Target, an MGMT family protein from Pseudomonadaceae: MKDPNKAVVFRSPPGLTGHAPQKEAFFLVLASIPAGRVSSYGKIAELAGMGKGARLVGRWLGQLPDDTQLPWHRVLNSQGKLSLPADSPSGAKQRARLLAEGVLVRDGRVNLGQYAWP

Starting 70-residue minibinder: MEELIEAIERLARKKPGFRRALRAFMRGMGLSGLSISEYLRRMSYESLENIYKFFSGDEFRWFFERIEEQ

Backbone model:
């Protein structure tokens, strides 16, 4: 899907629908994850008041633009596994960013006991 | 750092939805006893910068509109 409104950004949003409070909370939680720490889709959904909306969190993460400054790479599944394919551009980027932040990634996994946030 | 915290505090005063989200997030973290100012001072500069840039509207409309099309 194209994004025809890219040129009309940074203003009040057009009419919002029923996800507006959850979207604000989602972005707040996502932006809050510090470098060197990780979270899970389910934990983000919980903190954002989305209940068991882990799948929706994953869907929203996948829609972020490629040049986002939001730390999408710090989000893993509940077992600490990187869900993006290791041989994909996004998966490779995720792994590289985590390593650069001092998060150990071994066999596609992160030790949540050591790195989970909060 | 102080300028950024003050900017986010101004944002929280102007956007009740953002302020409510921040308070709910702090409650979920077990930090409801802190003021917003005290909590923001515990955050990294990077996290504060990401919050401010996103919620001040630079990327807000683009992200918000794109996600709604799902």
């Amino acid at each position: 899907m194209k994004d025809p409104n890219k040129a009309v950004v940074f203003r009040s949003p057009p009419g919002l629908t029923g996800h507006a409070p959850q979207k604000e909370a989602f972005f707040l939680v996502l932006a809050s994850i510090p470098a060197g720490r990780v979270s899970s889709y389910g934990k983000i959904a919980e903190l954002a008041g989305m209940g068991k909306g882990a799948r929706l969190v994953g869907r929203w993460l996948g829609q972020l633009p490629d040049d986002t400054q939001l730390p999408w790479h710090r989000v893993l599944n509940s077992q600490g596994k990187l869900s993006l394919p290791a041989d994909s551009p996004s998966g490779a980027k995720q792994r590289a960013r985590l390593l650069a932040e001092g998060v150990l990634v071994r066999d596609g996994r992160v030790n949540l006991g050591q790195y989970a946030w909060p | 750092m102080e300028e950024l915290i003050e900017a986010i505090e101004r944002l929280a005063r102007k956007k009740p939805g953002f302020r409510r989200a921040l308070r709910a997030f702090m409650r979920g973290m077990g930090l409801s006893g802190l003021s917003i100012s005290e909590y923001l001072r515990r955050m990294s500069y990077e996290s504060l910068e990401n919050i401010y840039k996103f919620f001040s509207g630079d990327e807000f409309r683009w992200f918000f509109e794109r996600i709604e099309e799902q």

The site centered on a target helix carrying Lys23, Glu24, Phe27, Leu28 and Ser32. The binder's helices 2 and 4 lay against it, while helix 5 and the tail reached toward the target's Trp60 and Pro65. All structures and binding outcomes here were estimated computationally, and none was measured.

The first design incorporated Met29Asn and Ile51Thr, which were predicted to reduce affinity sharply. Met29 had rested against the target's Trp117 and Pro118, and Ile51 against its Leu28. The variant could not be placed reliably, perhaps because smaller, polar side chains suited those greasy surfaces poorly.

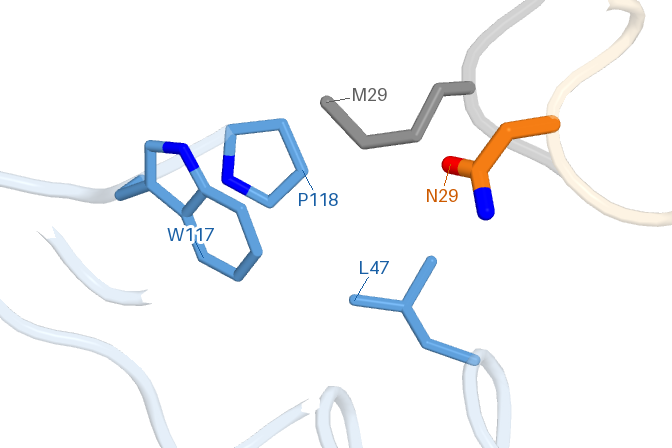
Met29Asn near the target's Leu47, Trp117 and Pro118, with the old side chain gray, the new one orange and target residues blue. Each close-up shows one of several predicted models, with close polar atoms joined by dashes; a bond that most other predictions lack is treated as absent in the text.

The Phe18His and Phe55Tyr variant was expected to lose much of its affinity. Phe18 had grazed the target's Glu24 and Leu28, while Phe55 sat against both and Phe27. No dependable binding mode emerged. Burying a hydroxyl at 55 may have been costly, but either swap could have been responsible.

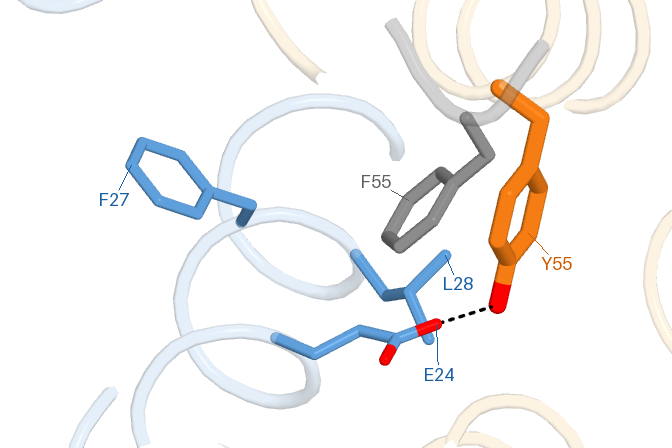
Phe55Tyr beside the target's Glu24, Phe27 and Leu28.

With Arg61Asn and Trp62Tyr, estimated affinity was close to that of the current lead, still the starting design. These helix 5 positions gave up a light touch on the target's Phe10 and contact with its Pro65. The binder shifted, bringing Ile51 onto target Ala31 and Phe60 onto target Phe27, which may have compensated. Neither swap was kept.

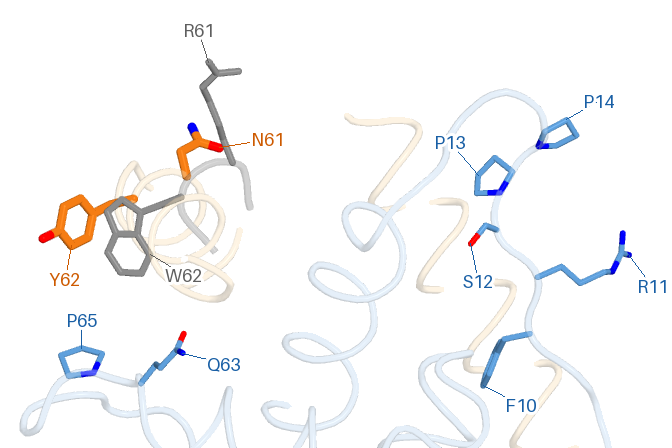
Trp62Tyr and Arg61Asn near the target's Phe10, Gln63 and Pro65.

Incorporating Lys53Arg, Trp62Tyr, Phe63Tyr and Phe64Glu together was predicted to boost affinity. Tyr63 lay against the target's Glu24 and Phe27, where Phe63 had met Phe27 and Pro65. Arg53 newly brushed target Gln69, while positions 62 and 64 lost their steady contacts. The binder resettled, with Glu59 hydrogen bonding to the target's Gln69 backbone and Phe60 meeting its Phe27. No single swap could be credited, and all four went into the new lead.

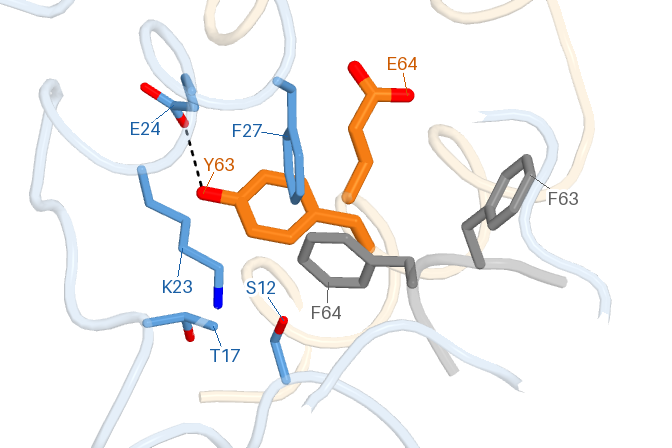
Phe63Tyr and Phe64Glu near the target's Lys23, Glu24 and Phe27, with the old binder laid onto the new pose.

The Phe18Tyr and Glu59Lys variant was expected to lose affinity heavily. Glu59 had touched the target's Pro65 and hydrogen bonded to its Thr68 and Gln69 backbone, while Phe18 only skimmed its Leu28. The variant found no reliable placement. Lysine cannot accept hydrogen bonds as glutamate does, a plausible cause, though the added hydroxyl at 18 was another.

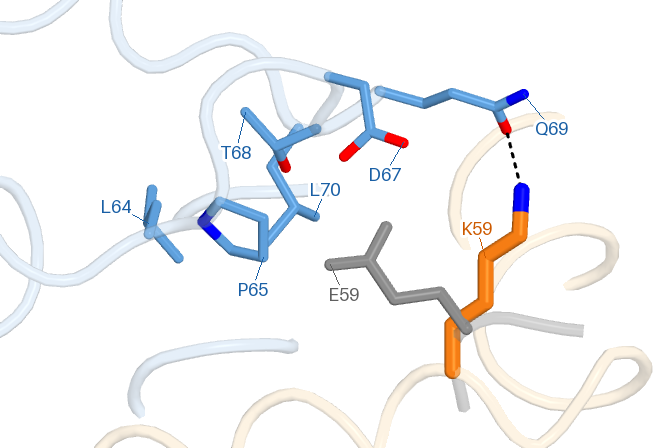
Glu59Lys beside the target's Pro65, Thr68 and Gln69.

For Glu46Val and Gln70Arg, estimated affinity was far below the current lead's. Glu46, in helix 4, had touched the target's Pro34 and hydrogen bonded to its Ala35 backbone, and valine held neither contact. At the tail's end, Gln70 had grazed target Thr17, whereas Arg70 put a positive charge near target Arg59. Both the lost bond and the repulsion probably hurt.

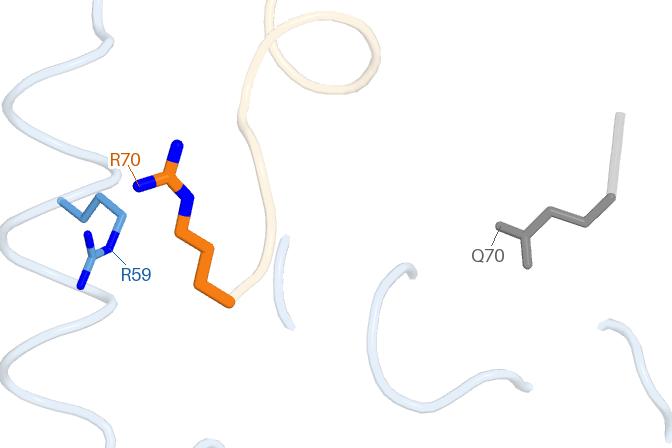
Gln70Arg and the target's Arg59, with the old binder laid onto the new pose.

Incorporating Leu22Asp and Phe54Ala was predicted to cut affinity severely. Leu22 had nestled against the target's Leu28, which aspartate scarcely reached. Phe54 had covered the target's Phe27 and Leu70, and alanine kept only a faint touch on Leu70. The binder moved, seemingly because nonpolar bulk had been stripped from the middle of the interface.

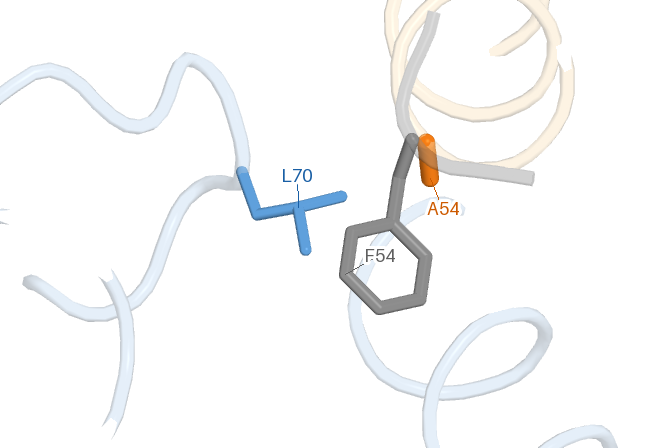
Phe54Ala and the target's Leu70, with the old binder laid onto the new pose.

The Phe18Leu and Ala21Ile variant was expected to suffer a large loss of affinity. Leu18 no longer reached the target's Leu28, while Ile21 added target Ala25 to alanine's contacts with Glu24 and Leu28. The binder shifted, trading some contacts for others. Isoleucine may have crowded a tight spot, or the ring at 18 may have mattered more than its slight contact suggested.

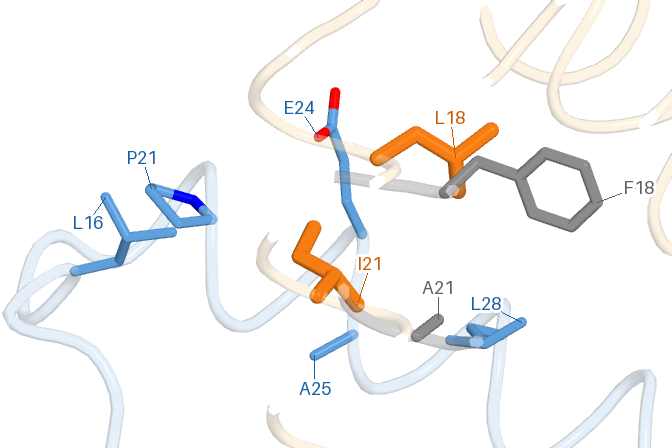
Ala21Ile and Phe18Leu near the target's Glu24, Ala25 and Leu28.

With Gly28Ala and Gln70Met, estimated affinity was higher than the current lead's. Gly28 had only skirted the target's Leu47 and its neighbors, whereas alanine's methyl settled against Leu47. Alanine also generally steadies a helix. Met70 lay against target Gln63, in place of glutamine's passing touch on Thr17. As the binder shifted, Phe25 regained target Trp117 and Met29 regained target Pro118, although Glu59 lost its bond to target Thr68. Both swaps were carried forward.

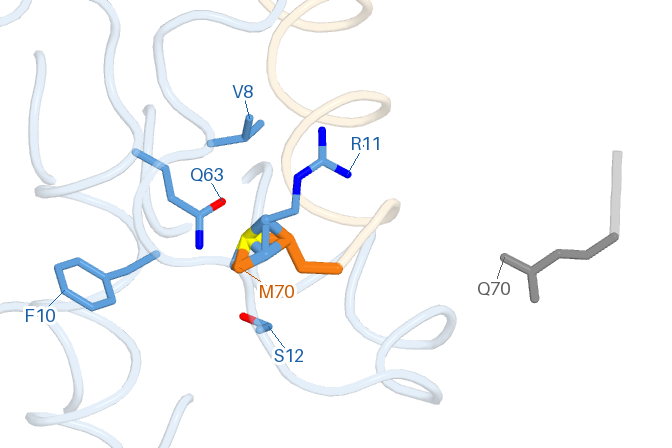
Gln70Met near the target's Phe10, Ser12 and Gln63, with the old binder laid onto the new pose.

Incorporating Glu68Gln and Met70Tyr was predicted to raise affinity. Glu68 had formed a salt bridge with the target's Lys23, while Gln68 made backbone hydrogen bonds with the target's Trp60 and Gln63. Tyr70 left Gln63 and just grazed target Arg59, and Ile67 gained a backbone bond to target Lys23. A better seated tail seemed a likelier explanation than either new side chain's contacts. This became the current lead.

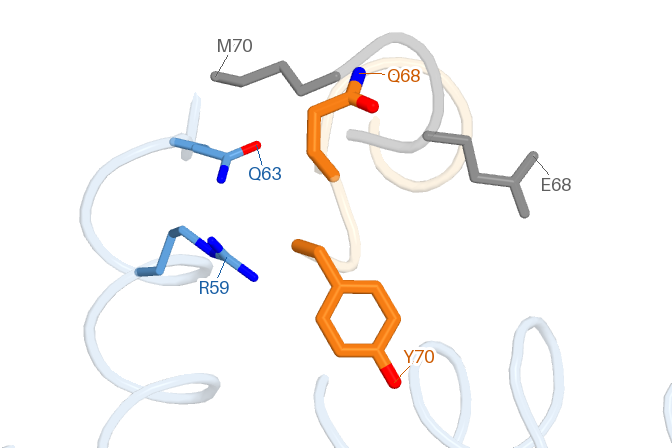
Glu68Gln and Met70Tyr near the target's Arg59 and Gln63, with the old binder laid onto the new pose.

The Tyr63Leu and Glu69Ala variant was expected to keep the current lead's affinity. Tyr63 had by then spread over the target's Phe27 and the loop around its Pro65, hydrogen bonding to Thr68. Leucine retained just Phe27 and Pro65. Ala69 lost glutamate's bond to target His19 but kept the backbone bond to target Arg59. The lost contacts appeared dispensable, and the lead stayed unchanged.

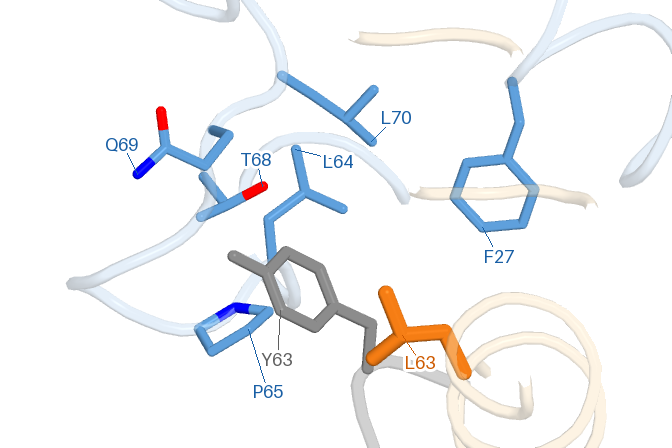
Tyr63Leu beside the target's Phe27, Pro65, Thr68 and Leu70.

For Ile67Phe and Gln68Ala, estimated affinity was lower than the current lead's. Phe67 kept isoleucine's contacts with the target's Lys23, Trp60 and Gln63 and added its Phe26 and Phe27, while Ala68 preserved the backbone bonds. Binder Tyr63 slipped off the target's Leu64 and Thr68, but that loss had been tolerated before. The larger ring may have fitted awkwardly, though the contacts gave no clear explanation.

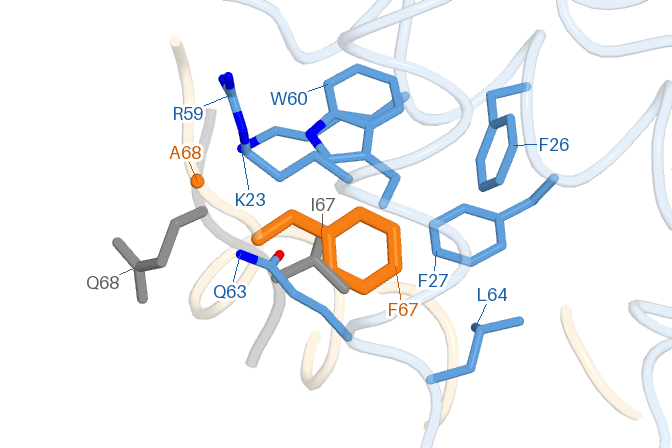
Ile67Phe and Gln68Ala among the target's Lys23, Phe26, Phe27, Trp60 and Gln63.

Incorporating Leu22Val and Arg53Ala was predicted to reduce affinity. Valine still touched the target's Leu28, but Ala53 lost arginine's packing and hydrogen bond with target Gln69. Binder Tyr63 again left the target's Leu64 and Thr68. The missing arginine was a reasonable suspect, although valine is also shorter than leucine and less comfortable in a helix.

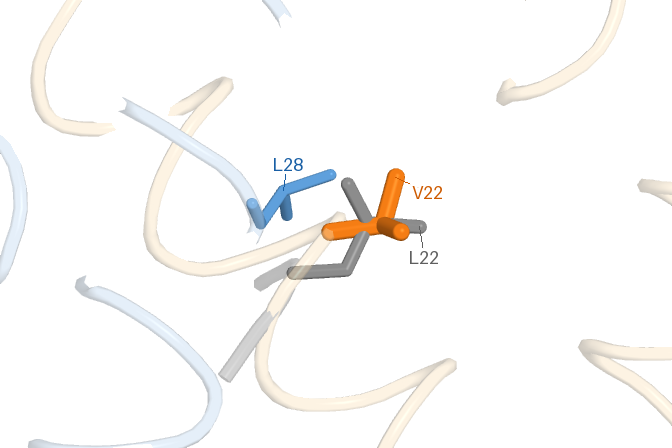
Leu22Val against the target's Leu28.

The Phe60Ala and Glu69Asp variant was expected to hold about the same affinity as the current lead. Phe60 had lain against the target's Glu24 and Phe27, and alanine hardly reached Phe27. Asp69 traded the target's His19 and Arg59 for a salt bridge with its Lys23 and a hydrogen bond to its Trp60. Either the ring was expendable or the new bonds offset its loss. The pair was not adopted.

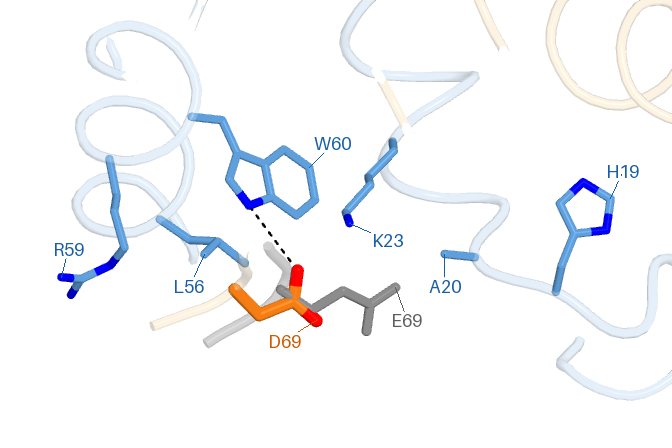
Glu69Asp among the target's His19, Lys23, Arg59 and Trp60.

With Phe18Asn and Ile67Met, estimated affinity fell far below the current lead's. Phe18 had made a backbone hydrogen bond with the target's Glu24, and Ile67 had sat among its Lys23, Trp60 and Gln63. No trustworthy complex emerged. Asparagine could in principle make the same backbone bond, so the ring may have supported the binder's own fold, or flexible methionine may have anchored the tail poorly.

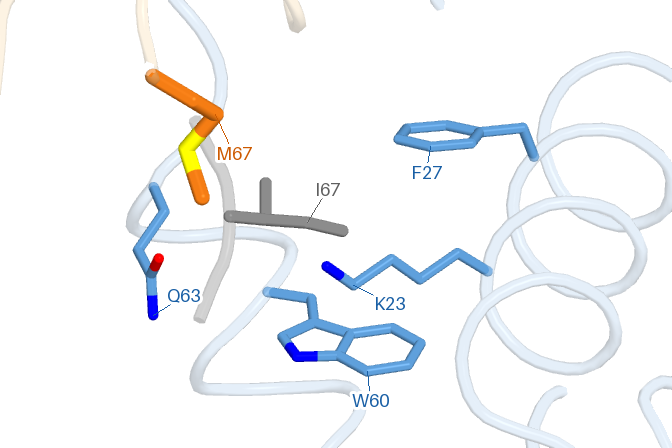
Ile67Met near the target's Lys23, Trp60 and Gln63, with the variant laid onto the earlier design's pose.

Incorporating Glu46Gln and Tyr70Gln was predicted to weaken binding. In this lead, Glu46 formed a salt bridge with the target's Arg74, which glutamine reduced to a neutral hydrogen bond. Gln70 brushed target Arg59 much as tyrosine had. The lost charge pairing was the more visible cause, though not an isolated one.

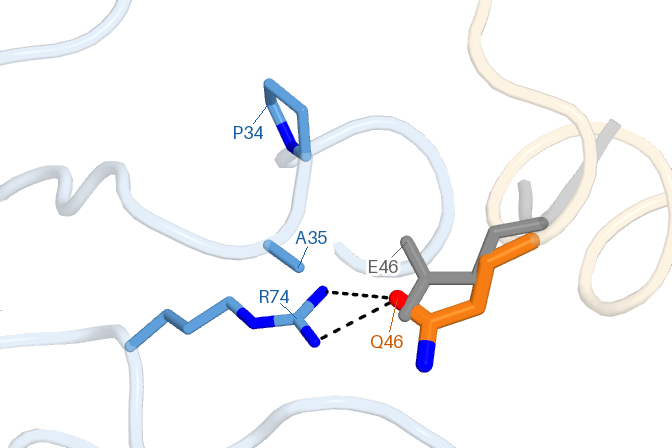
Glu46Gln near the target's Pro34, Ala35 and Arg74.

The Phe25Leu and Tyr63Phe variant was expected to match the current lead's affinity. Leu25 held on to the target's Leu28, Val29 and Leu47 but lost its Ser32 and Trp117. Phe63, like leucine earlier, kept the target's Phe27 and Pro65 without the Thr68 bond. Binder Ser47 lost its bond to target Ser32, while Glu69 gained a salt bridge with target Lys23. The central nonpolar contacts apparently sufficed, and neither swap was kept.

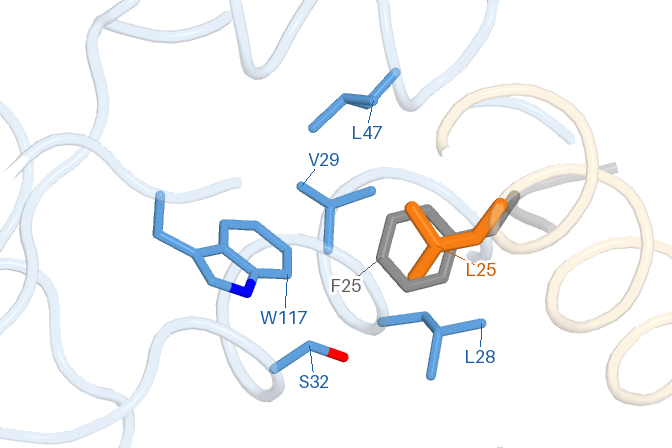
Phe25Leu among the target's Leu28, Val29, Ser32, Leu47 and Trp117.

The best design overall carried Gly28Ala, Lys53Arg, Trp62Tyr, Phe63Tyr, Phe64Glu, Glu68Gln and Gln70Tyr. Its interface was modelled with confidence, and its predicted binding was far better than the starting design's.

Final sequence: MEELIEAIERLARKKPGFRRALRAFMRAMGLSGLSISEYLRRMSYESLENIYRFFSGDEFRYYEERIQEY

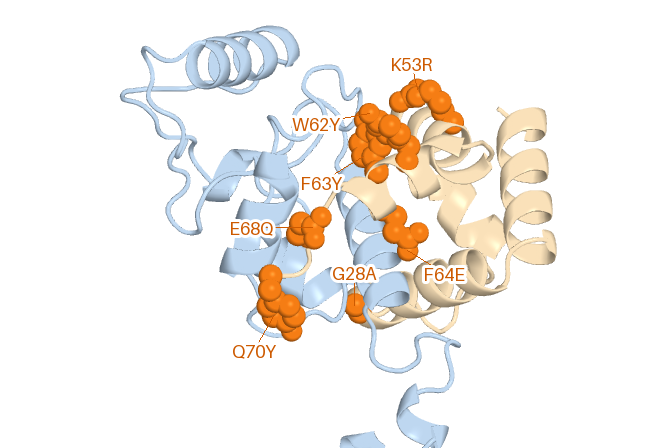
The whole final complex, with the target pale blue, the binder pale orange and side chains that differ from the start as orange spheres.

Since swaps always came in groups, the lessons for individual positions remained inferences. Above all, the predictions favored nonpolar cover for the target's Phe27, Leu28 and Leu47, supplied by the binder's Leu22, Phe25, Met29, Ile51, Phe54 and Phe55, with small alanines at 21 and 28. Leucine appeared adequate at 25, and tyrosine, phenylalanine or leucine at 63. They also favored keeping Phe18, since every design that replaced it fared far worse despite its modest contacts.

Around that core, the predictions favored an acid at binder position 46 facing the target's Arg74, arginine at 53 reaching its Gln69, and a tail held by Ile67 and backbone bonds to the target's Lys23, Arg59, Trp60 and Gln63. Binder positions 60 to 62 and 69 looked more forgiving. They disfavored polar or much smaller side chains in the core, extra bulk at 21 or 67, lysine at 59, and a positive charge at 70 beside the target's Arg59.